# Side-chain replacements in a nanobody against an ArsR family regulator

The target is an ArsR family transcriptional regulator from Enterobacterales.

Target sequence: MIDDILTQDQCLVIVRSLNDYHGELNESVFQDCLEAYGHKVSRACVRVLLAWLAKQDLLRLDTLPGGYLVAHLCGSGQEVAEGRATVLGVKKPRRR

Starting nanobody, numbered sequentially along the chain: QVQLVESGGGLVQAEGSLRLSCLVSGDLFSYSLMGWYRQAPGKQREFVARILWRGKINYADSVRGRFTISKDNSKKTLYLQMGSLQPEDTAVYYCRLAGGGEYWGQGTQVTVSS

Here is the predicted structure of the unmutated complex.
């Protein structure tokens, strides 16, 4: 589904950001992180990306009161964020 | 419990400088997205600057080159150094700390006279 390299980079930003923040982030932070890395996307787009990543078992989503999302990193998502695993549709991290 | 206390606002002449401070109580300082937002009368709150956990910094285009965000982990304080201030920078400035939760300060007024 995600064949676009720009979207694959957005997914990588999401997974790495979640890893950087100890595995738990609300949806507004992902939009901020994406913007900081040059991706100006809507909140609706962020939600689509989060749903897809959850379907890949890289993270899990909770819906809090008020309807906004909080993501929790799965072990497989941590492996992808740290460059130890790859998932089709998520851009590979650059080597350091 | 996390509390954010802004200080350093005030009245300044155009082309002047101010430094805002945001003192963070609690343990989340080192592991949260931190940033500054502002709201002018009759306008929506807008992004000014943010610093990510890895130290990546992002500025709104309107302030790039004039404002500098930084933090001091030992003092648990976020800073915004504002230079070359213009009347359109007049606003209430808010400190934000976000992760799984979201926290805002009460704001500090910055007024730039022409």
């Amino acid at each position: 589904m995600i064949d676009d390299i720009l979207t694959q980079d957005q997914c990588l930003v999401i997974v790495r950001s979640l890893n950087d923040y100890h595995g738990e982030l609300n949806e507004s932070v992902f939009q901020d992180c994406l913007e900081a890395y040059g991706h100006k996307v809507s909140r609706a787009c962020v939600r689509v990306l989060l749903a897809w990543l959850a379907k890949q078992d890289l993270l899990r989503l909770d819906t809090l009161p008020g309807g906004y999302l909080v993501a929790h990193l799965c072990g497989s998502g941590q492996e992808v964020a740290e460059g130890r695993a790859t998932v089709l549709g998520v851009k590979k991290p650059r080597r350091r | 419990q996390v509390q954010l206390v802004e200080s350093g606002g005030g009245l300044v002449q155009a082309e002047g400088s101010l430094r805002l401070s945001c003192l963070v109580s609690g343990d989340l300082f080192s592991y949260s997205l931190m940033g500054w937002y502002r709201q002018a009368p009759g306008k929506q709150r807008e992004f000014v600057a943010r610093i990510l956990w890895r130290g990546k910094i992002n500025y709104a285009d309107s302030v790039r080159g004039r404002f500098t965000i930084s933090k001091d982990n030992s003092k648990k304080t976020l800073y915004l150094q504002m230079g070359s201030l213009q009347p359109e920078d007049t606003a209430v400035y808010y400190c934000r700390l976000a992760g799984g939760g979201e926290y805002w300060g009460q704001g500090t007024q910055v007024t730039v006279s022409s």

All structures and outcomes here are computed predictions, and none has been checked by experiment.

## Arg50 to Trp and Leu52 to Tyr

In the nanobody's CDR2, Arg50 forms salt bridges with the target's Asp32 and Glu35, while Leu52 rests against target Cys33, Ala36 and Tyr37. This mutant's predicted binding falls far short of the parent sequence's. The model cannot place it reliably. Two aromatic rings may crowd the target helix, though lost charge pairing could also contribute.

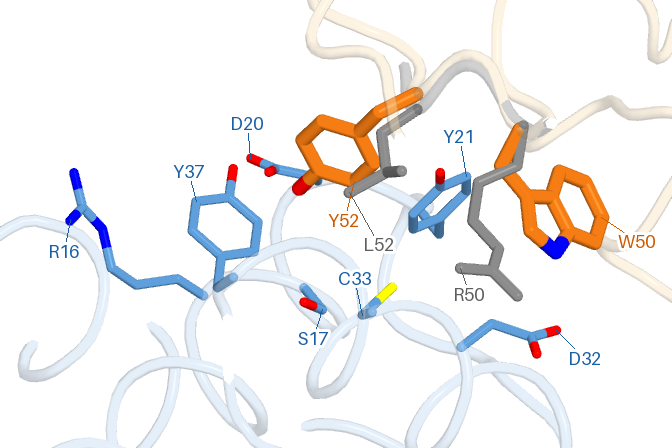
Arg50 to Trp and Leu52 to Tyr, overlaid on the parent pose near target Tyr21, Asp32, Cys33 and Tyr37, with old side chains gray, new ones orange and target residues blue. The close-ups each come from a single predicted structure, whose polar contacts are dashed; a bond that most other predictions lack is treated as absent in the text.

## Tyr31 to Leu

Tyr31, in CDR1, leans on the target's His22. Leucine makes the predicted interaction neither stronger nor weaker, and the parent sequence stays. It touches the same histidine, so an aromatic ring seems unnecessary here.

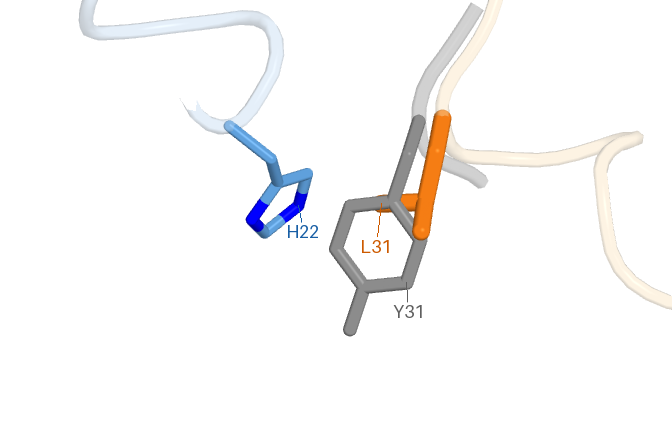
Tyr31 to Leu beside target His22.

## Leu52 to Asn, Arg54 to Lys and Glu102 to Phe

Leu52 lies on the target helix. Arg54 pairs with target Asp20, close to the like charge of target Arg16, and Glu102 in CDR3 hydrogen-bonds to target Ser28. According to the prediction, the mutant binds far worse than the parent sequence. No dependable pose emerges. Losing either nonpolar packing or the hydrogen bond could matter, but the effects cannot be separated.

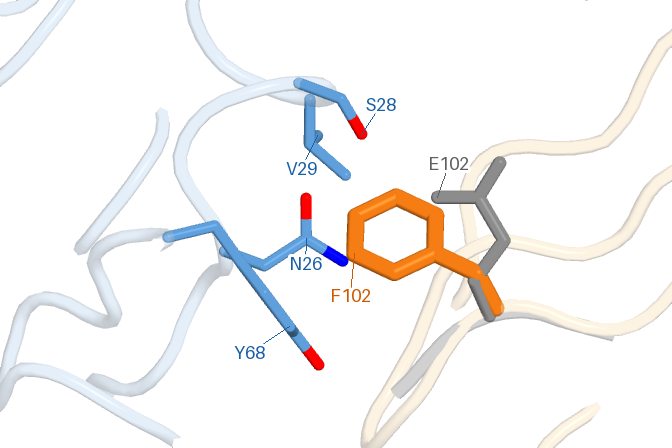
Glu102 to Phe, overlaid on the parent pose near target Asn26, Ser28, Val29 and Tyr68.

## Gly101 to Asp

Gly101, in CDR3, only grazes the target's Asn26. With aspartate, modelled binding drops far below that of the parent sequence. The pose becomes uncertain, which so small a contact does not explain. An added negative charge may be unwelcome on this largely acidic face of the target.

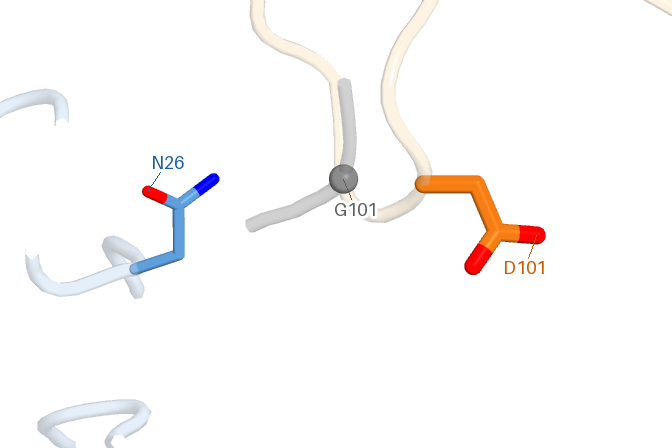
Gly101 to Asp, overlaid on the parent pose beside target Asn26.

## Leu52 to Phe and Glu102 to His

These replacements alter the side chain lying on target Cys33, Ala36 and Tyr37 and the one bonded to target Ser28. Relative to the parent sequence, they make the predicted interaction much weaker. There is no trustworthy complex to inspect, so extra bulk at 52 and loss of the carboxylate at 102 both remain suspects.

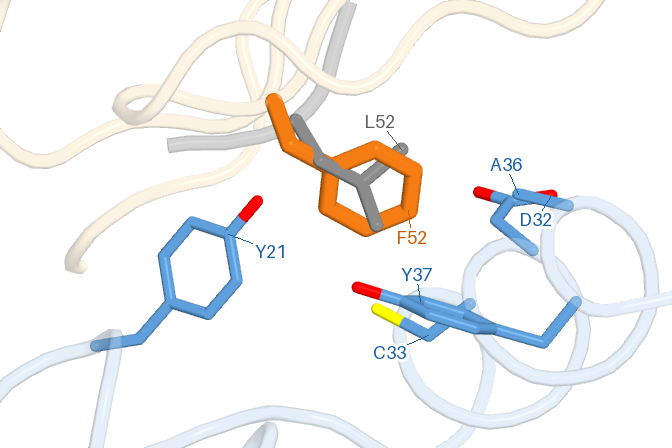
Leu52 to Phe, overlaid on the parent pose near target Tyr21, Cys33, Ala36 and Tyr37.

## Asn58 to Asp and Ala98 to Ile

Asn58, in CDR2, sits against the target's Ala36, and Ala98, in CDR3, just brushes target Val29. The mutant is predicted to bind far worse than the parent sequence. Its position on the target is unresolved, and either the new charge or the larger branched side chain could be responsible.

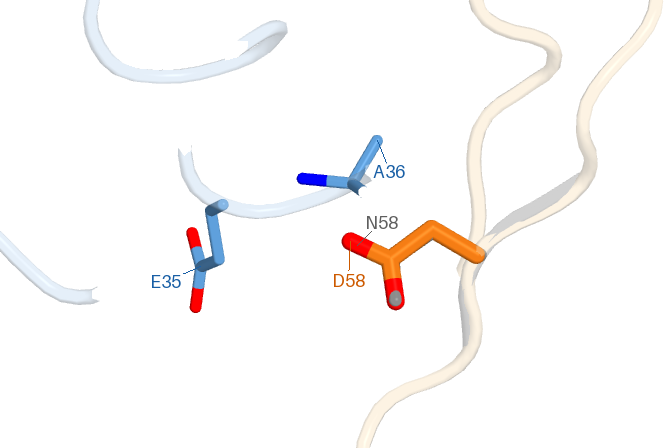
Asn58 to Asp, overlaid on the parent pose near target Glu35 and Ala36.

## Gly100 to Val

Gly100, in CDR3, skims the target's strand residues Glu24, Leu25, Asn26 and Val70. The valine mutant outperforms the parent sequence in predicted binding and becomes the new parent. Val100 nestles against target Glu24 and Val70, and its backbone hydrogen-bonds to target Asn26. It probably fills space that glycine leaves empty, and its branched side chain may also steady the loop.

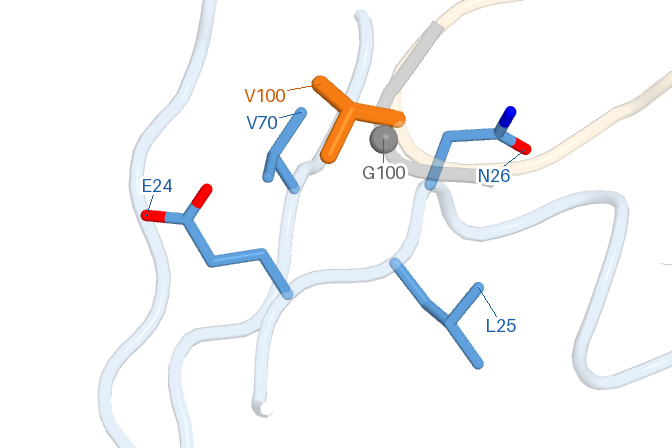
Gly100 to Val among target Glu24, Leu25, Asn26 and Val70.

## Gly99 to Lys

Neighbouring Gly99 holds the target's Asn26 through backbone hydrogen bonds. Lysine makes the predicted interaction stronger than in the parent sequence, and is carried forward. The backbone bonds survive, while the new side chain lies along target Tyr21 and hydrogen-bonds to its backbone. The nanobody's Glu102 also gains a bond to target Asn26. Lysine likely helps by reaching new partners without disturbing the main-chain pairing.

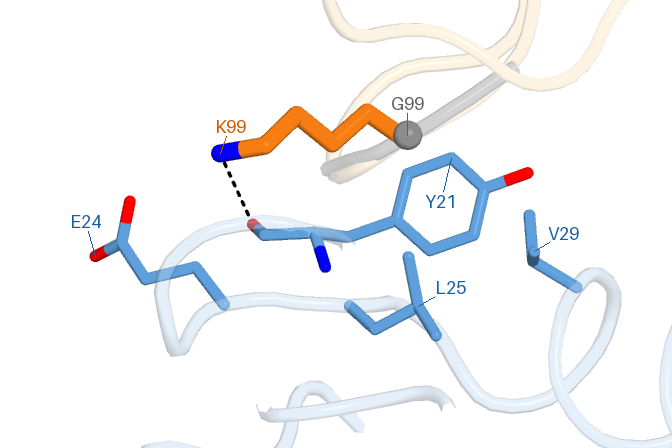
Gly99 to Lys near target Tyr21, Glu24, Leu25 and Val29.

## Leu52 to Phe

Leu52 now contacts the target's Cys33 and Ala36. According to the prediction, phenylalanine alone binds worse than the parent sequence. The ring keeps those partners and reaches target Tyr21 and Asp32, but the nanobody's Leu33 loses its own contact with Tyr21. The site seems sized for leucine, with a larger group gaining surface at a neighbour's expense.

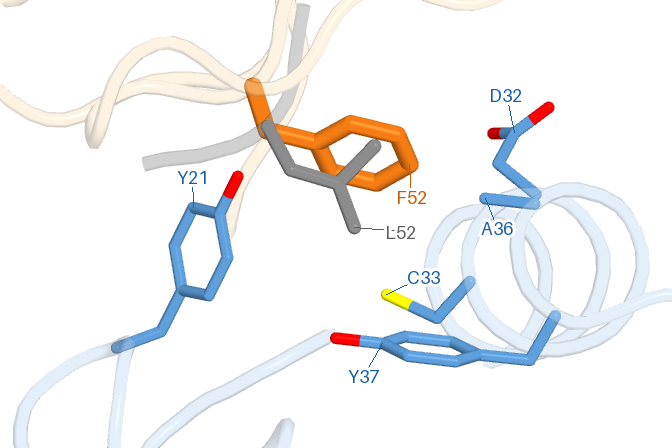
Leu52 to Phe among target Tyr21, Asp32, Cys33, Ala36 and Tyr37.

## Arg50 to Asp and Val100 to Ala

Arg50 pairs with the target's Asp32 and Glu35. Val100 covers target Glu24 and Val70, with backbone bonds to target Asn26 and Tyr68. In predicted binding, this mutant badly trails the parent sequence. The model finds no convincing arrangement. Aspartate would face two carboxylates and alanine would give up packing, so both plausibly hurt.

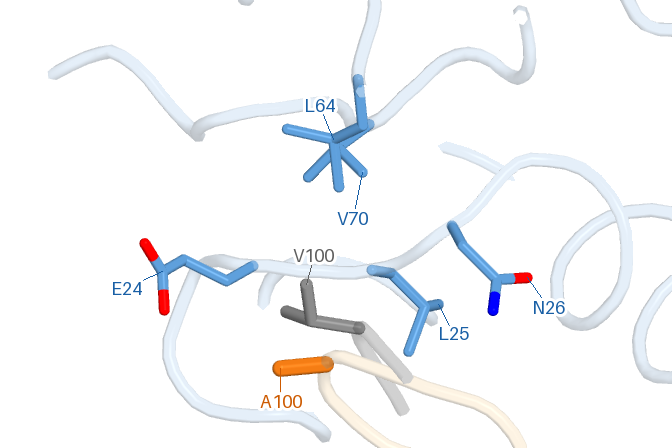
Val100 to Ala, overlaid on the parent pose near target Glu24, Asn26, Leu64 and Val70.

## Tyr31 to Ile

Tyr31 still rests on the target's His22. Isoleucine leaves the predicted interaction about as strong as in the parent sequence, which is retained. Like leucine, it keeps the histidine contact, suggesting that a moderate hydrophobic side chain suffices.

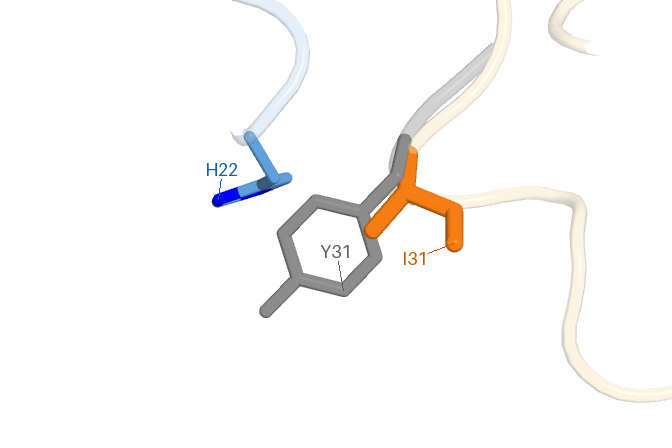
Tyr31 to Ile beside target His22.

## Arg50 to Tyr and Gly101 to Arg

Arg50 bridges to the target's Asp32 and Glu35, while Gly101 lightly touches target Asn26 and Tyr68. The mutant is predicted to bind better than the parent sequence, and both replacements are kept.

Tyr50 gives up the salt bridges but lies against target Asp32 and hydrogen-bonds to its backbone. Arg101 only grazes target Asn26. Elsewhere, the nanobody's Lys99 settles against target Glu24, and its Arg54 comes near the target's Arg96, a like charge. Neither replacement can be credited alone, but a positive charge at 50 is evidently dispensable in this setting.

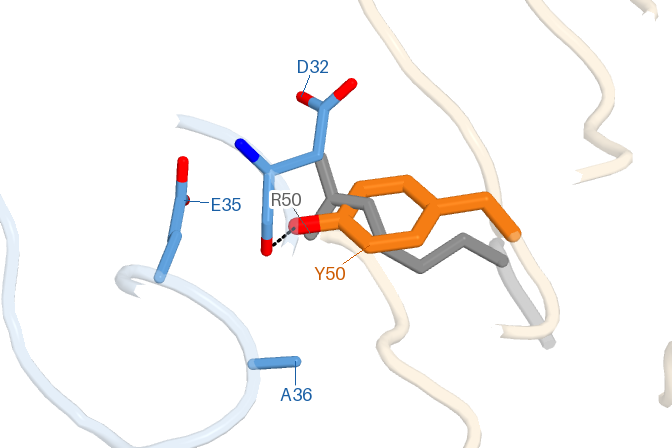
Arg50 to Tyr near target Asp32, Glu35 and Ala36.

## Asn58 to Asp

Asn58, against the target's Ala36, is now changed by itself. The mutant's predicted binding is far below the parent sequence's. Asp58 still touches that alanine, so lost contact is not the explanation. As the two side chains are nearly the same shape, repulsion from the nearby target Glu35 or loss of the amide is a likelier cause.

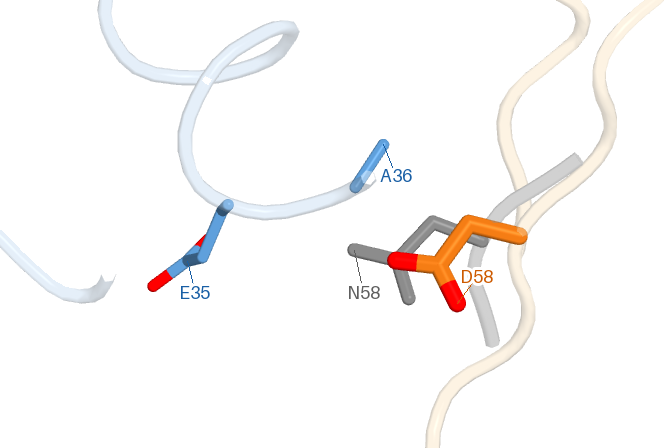
Asn58 to Asp near target Glu35 and Ala36.

## Tyr31 to Ile, Trp53 to Ala and Arg54 to Tyr

Tyr31 touches the target's His22. Trp53, in CDR2, spans target Asp20, Tyr21 and His22, with a backbone bond to Tyr21. Arg54 pairs with target Asp20 but lies near target Arg96. Together the replacements strengthen the predicted interaction relative to the parent sequence, and all are adopted.

Ile31 keeps the histidine contact, Ala53 keeps both packing and the backbone bond with target Tyr21, and Tyr54 rests on target Asp20. The nanobody's Lys99 trades its packing on target Glu24 for a salt bridge and a hydrogen bond to that residue's backbone. Removing the bulky indole may let the loops seat better, although this mutant does not isolate that effect.

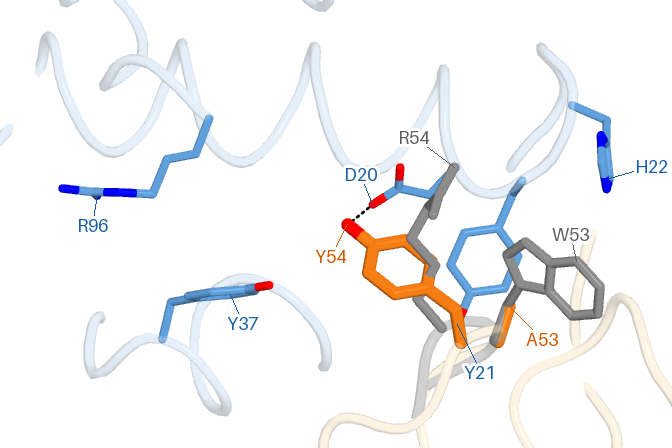
Trp53 to Ala and Arg54 to Tyr near target Asp20, Tyr21, His22, Tyr37 and Arg96.

## Asn58 to Ala and Arg96 to Val

Asn58 contacts the target's Ala36. The nanobody's own Arg96, in CDR3, hydrogen-bonds to target Ser28 and forms a salt bridge with target Asp32. According to the prediction, this mutant binds far worse than the parent sequence. Ala58 keeps its contact, but Val96 has no stable partner, and the nanobody's Glu102 loses its bond to target Asn26. The broken polar network is a plausible cause, though removing the amide at 58 may also cost.

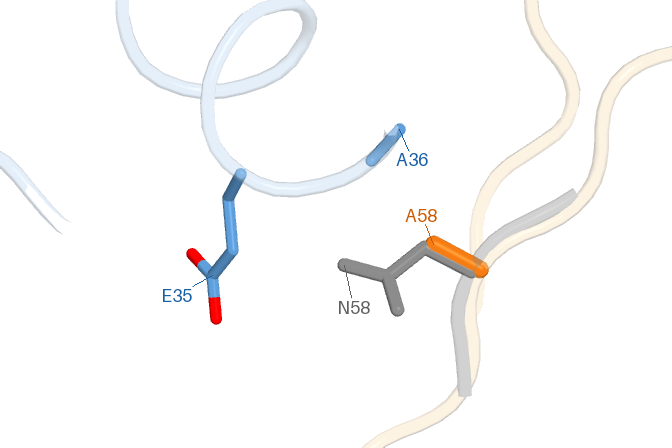
Asn58 to Ala near target Glu35 and Ala36.

## Ala53 to Phe and Asn58 to Ser

Ala53 touches the target's Tyr21 and bonds to it through the backbone, while Asn58 sits on target Ala36. Modelled binding of the mutant lags far behind that of the parent sequence. Phe53 keeps the bond and spreads over target Asp20, Tyr21 and His22, much as tryptophan did, and Ser58 still meets the alanine. These contacts do not explain the decline, which could reflect renewed bulk at 53 or the missing asparagine.

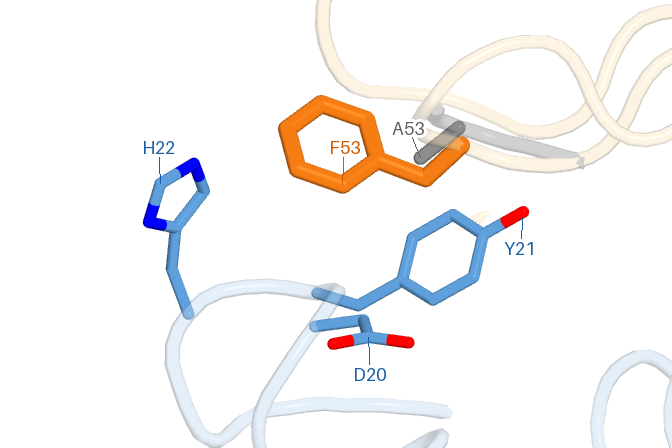
Ala53 to Phe near target Asp20, Tyr21 and His22.

## Tyr54 to Arg

Tyr54 lies against the target's Asp20. Restoring arginine makes the predicted interaction neither stronger nor weaker, so the parent sequence stands. Arg54 touches the aspartate without recovering the salt bridge. With positions 31 and 54 each looking indifferent when changed alone, Trp53 to Ala is the likeliest source of the earlier gain, though it is never tested singly.

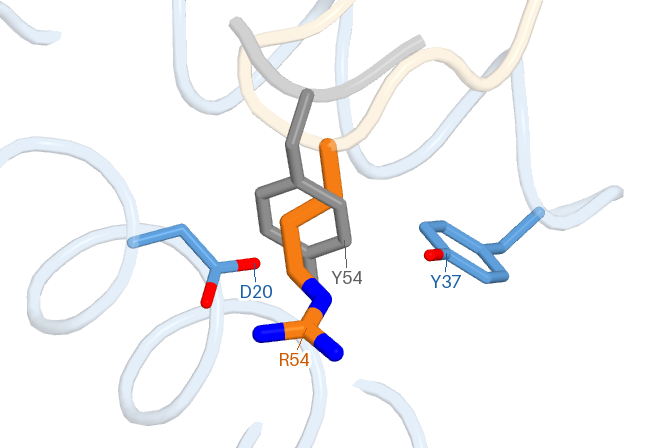
Tyr54 to Arg near target Asp20 and Tyr37.

## What the target wants from a binder

The best design carries Ile31, Tyr50, Ala53, Tyr54, Lys99, Val100 and Arg101. It has a confidently modelled interface and is predicted to bind far better than the starting nanobody.

Final sequence: QVQLVESGGGLVQAEGSLRLSCLVSGDLFSISLMGWYRQAPGKQREFVAYILAYGKINYADSVRGRFTISKDNSKKTLYLQMGSLQPEDTAVYYCRLAKVREYWGQGTQVTVSS

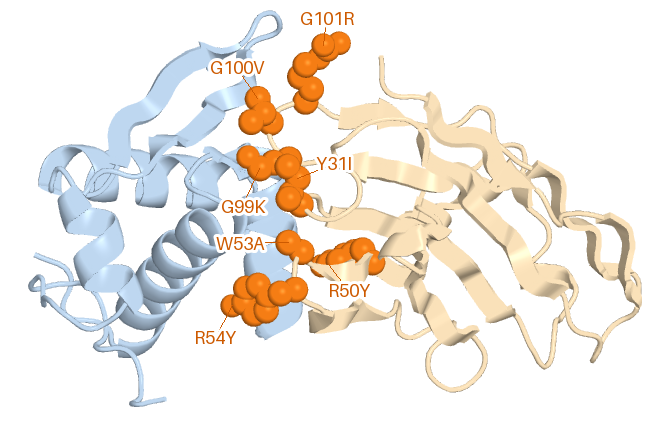
The final complex, with the target pale blue, the nanobody pale orange and side chains that differ from the start as orange spheres.

In CDR3, the predictions favor backbone hydrogen bonds to target Asn26, supported by a long, positive side chain at 99 that reaches target Tyr21 and Glu24, and a compact hydrophobic one at 100 against target Glu24 and Val70. They also favor keeping the nanobody's Arg96 and Glu102, which form a polar network with target Asn26, Ser28 and Asp32, although neither is tested alone.

Along the target helix, the nanobody's Leu33 covers Val29 and Asp32, and its Lys56 covers Ala36 and Tyr37. Here the predictions favor leucine at 52, asparagine at 58 and, at least alongside Arg101, tyrosine at 50. A small residue at 53 appears sufficient to keep the backbone bond to target Tyr21. Position 31 accepts tyrosine, leucine or isoleucine, and 54 accepts tyrosine or arginine.

The predictions argue against aspartate at 58 or 101, and probably at 50, and against aromatic bulk at 52 and perhaps 53. Touching more of this target does not by itself improve predicted binding.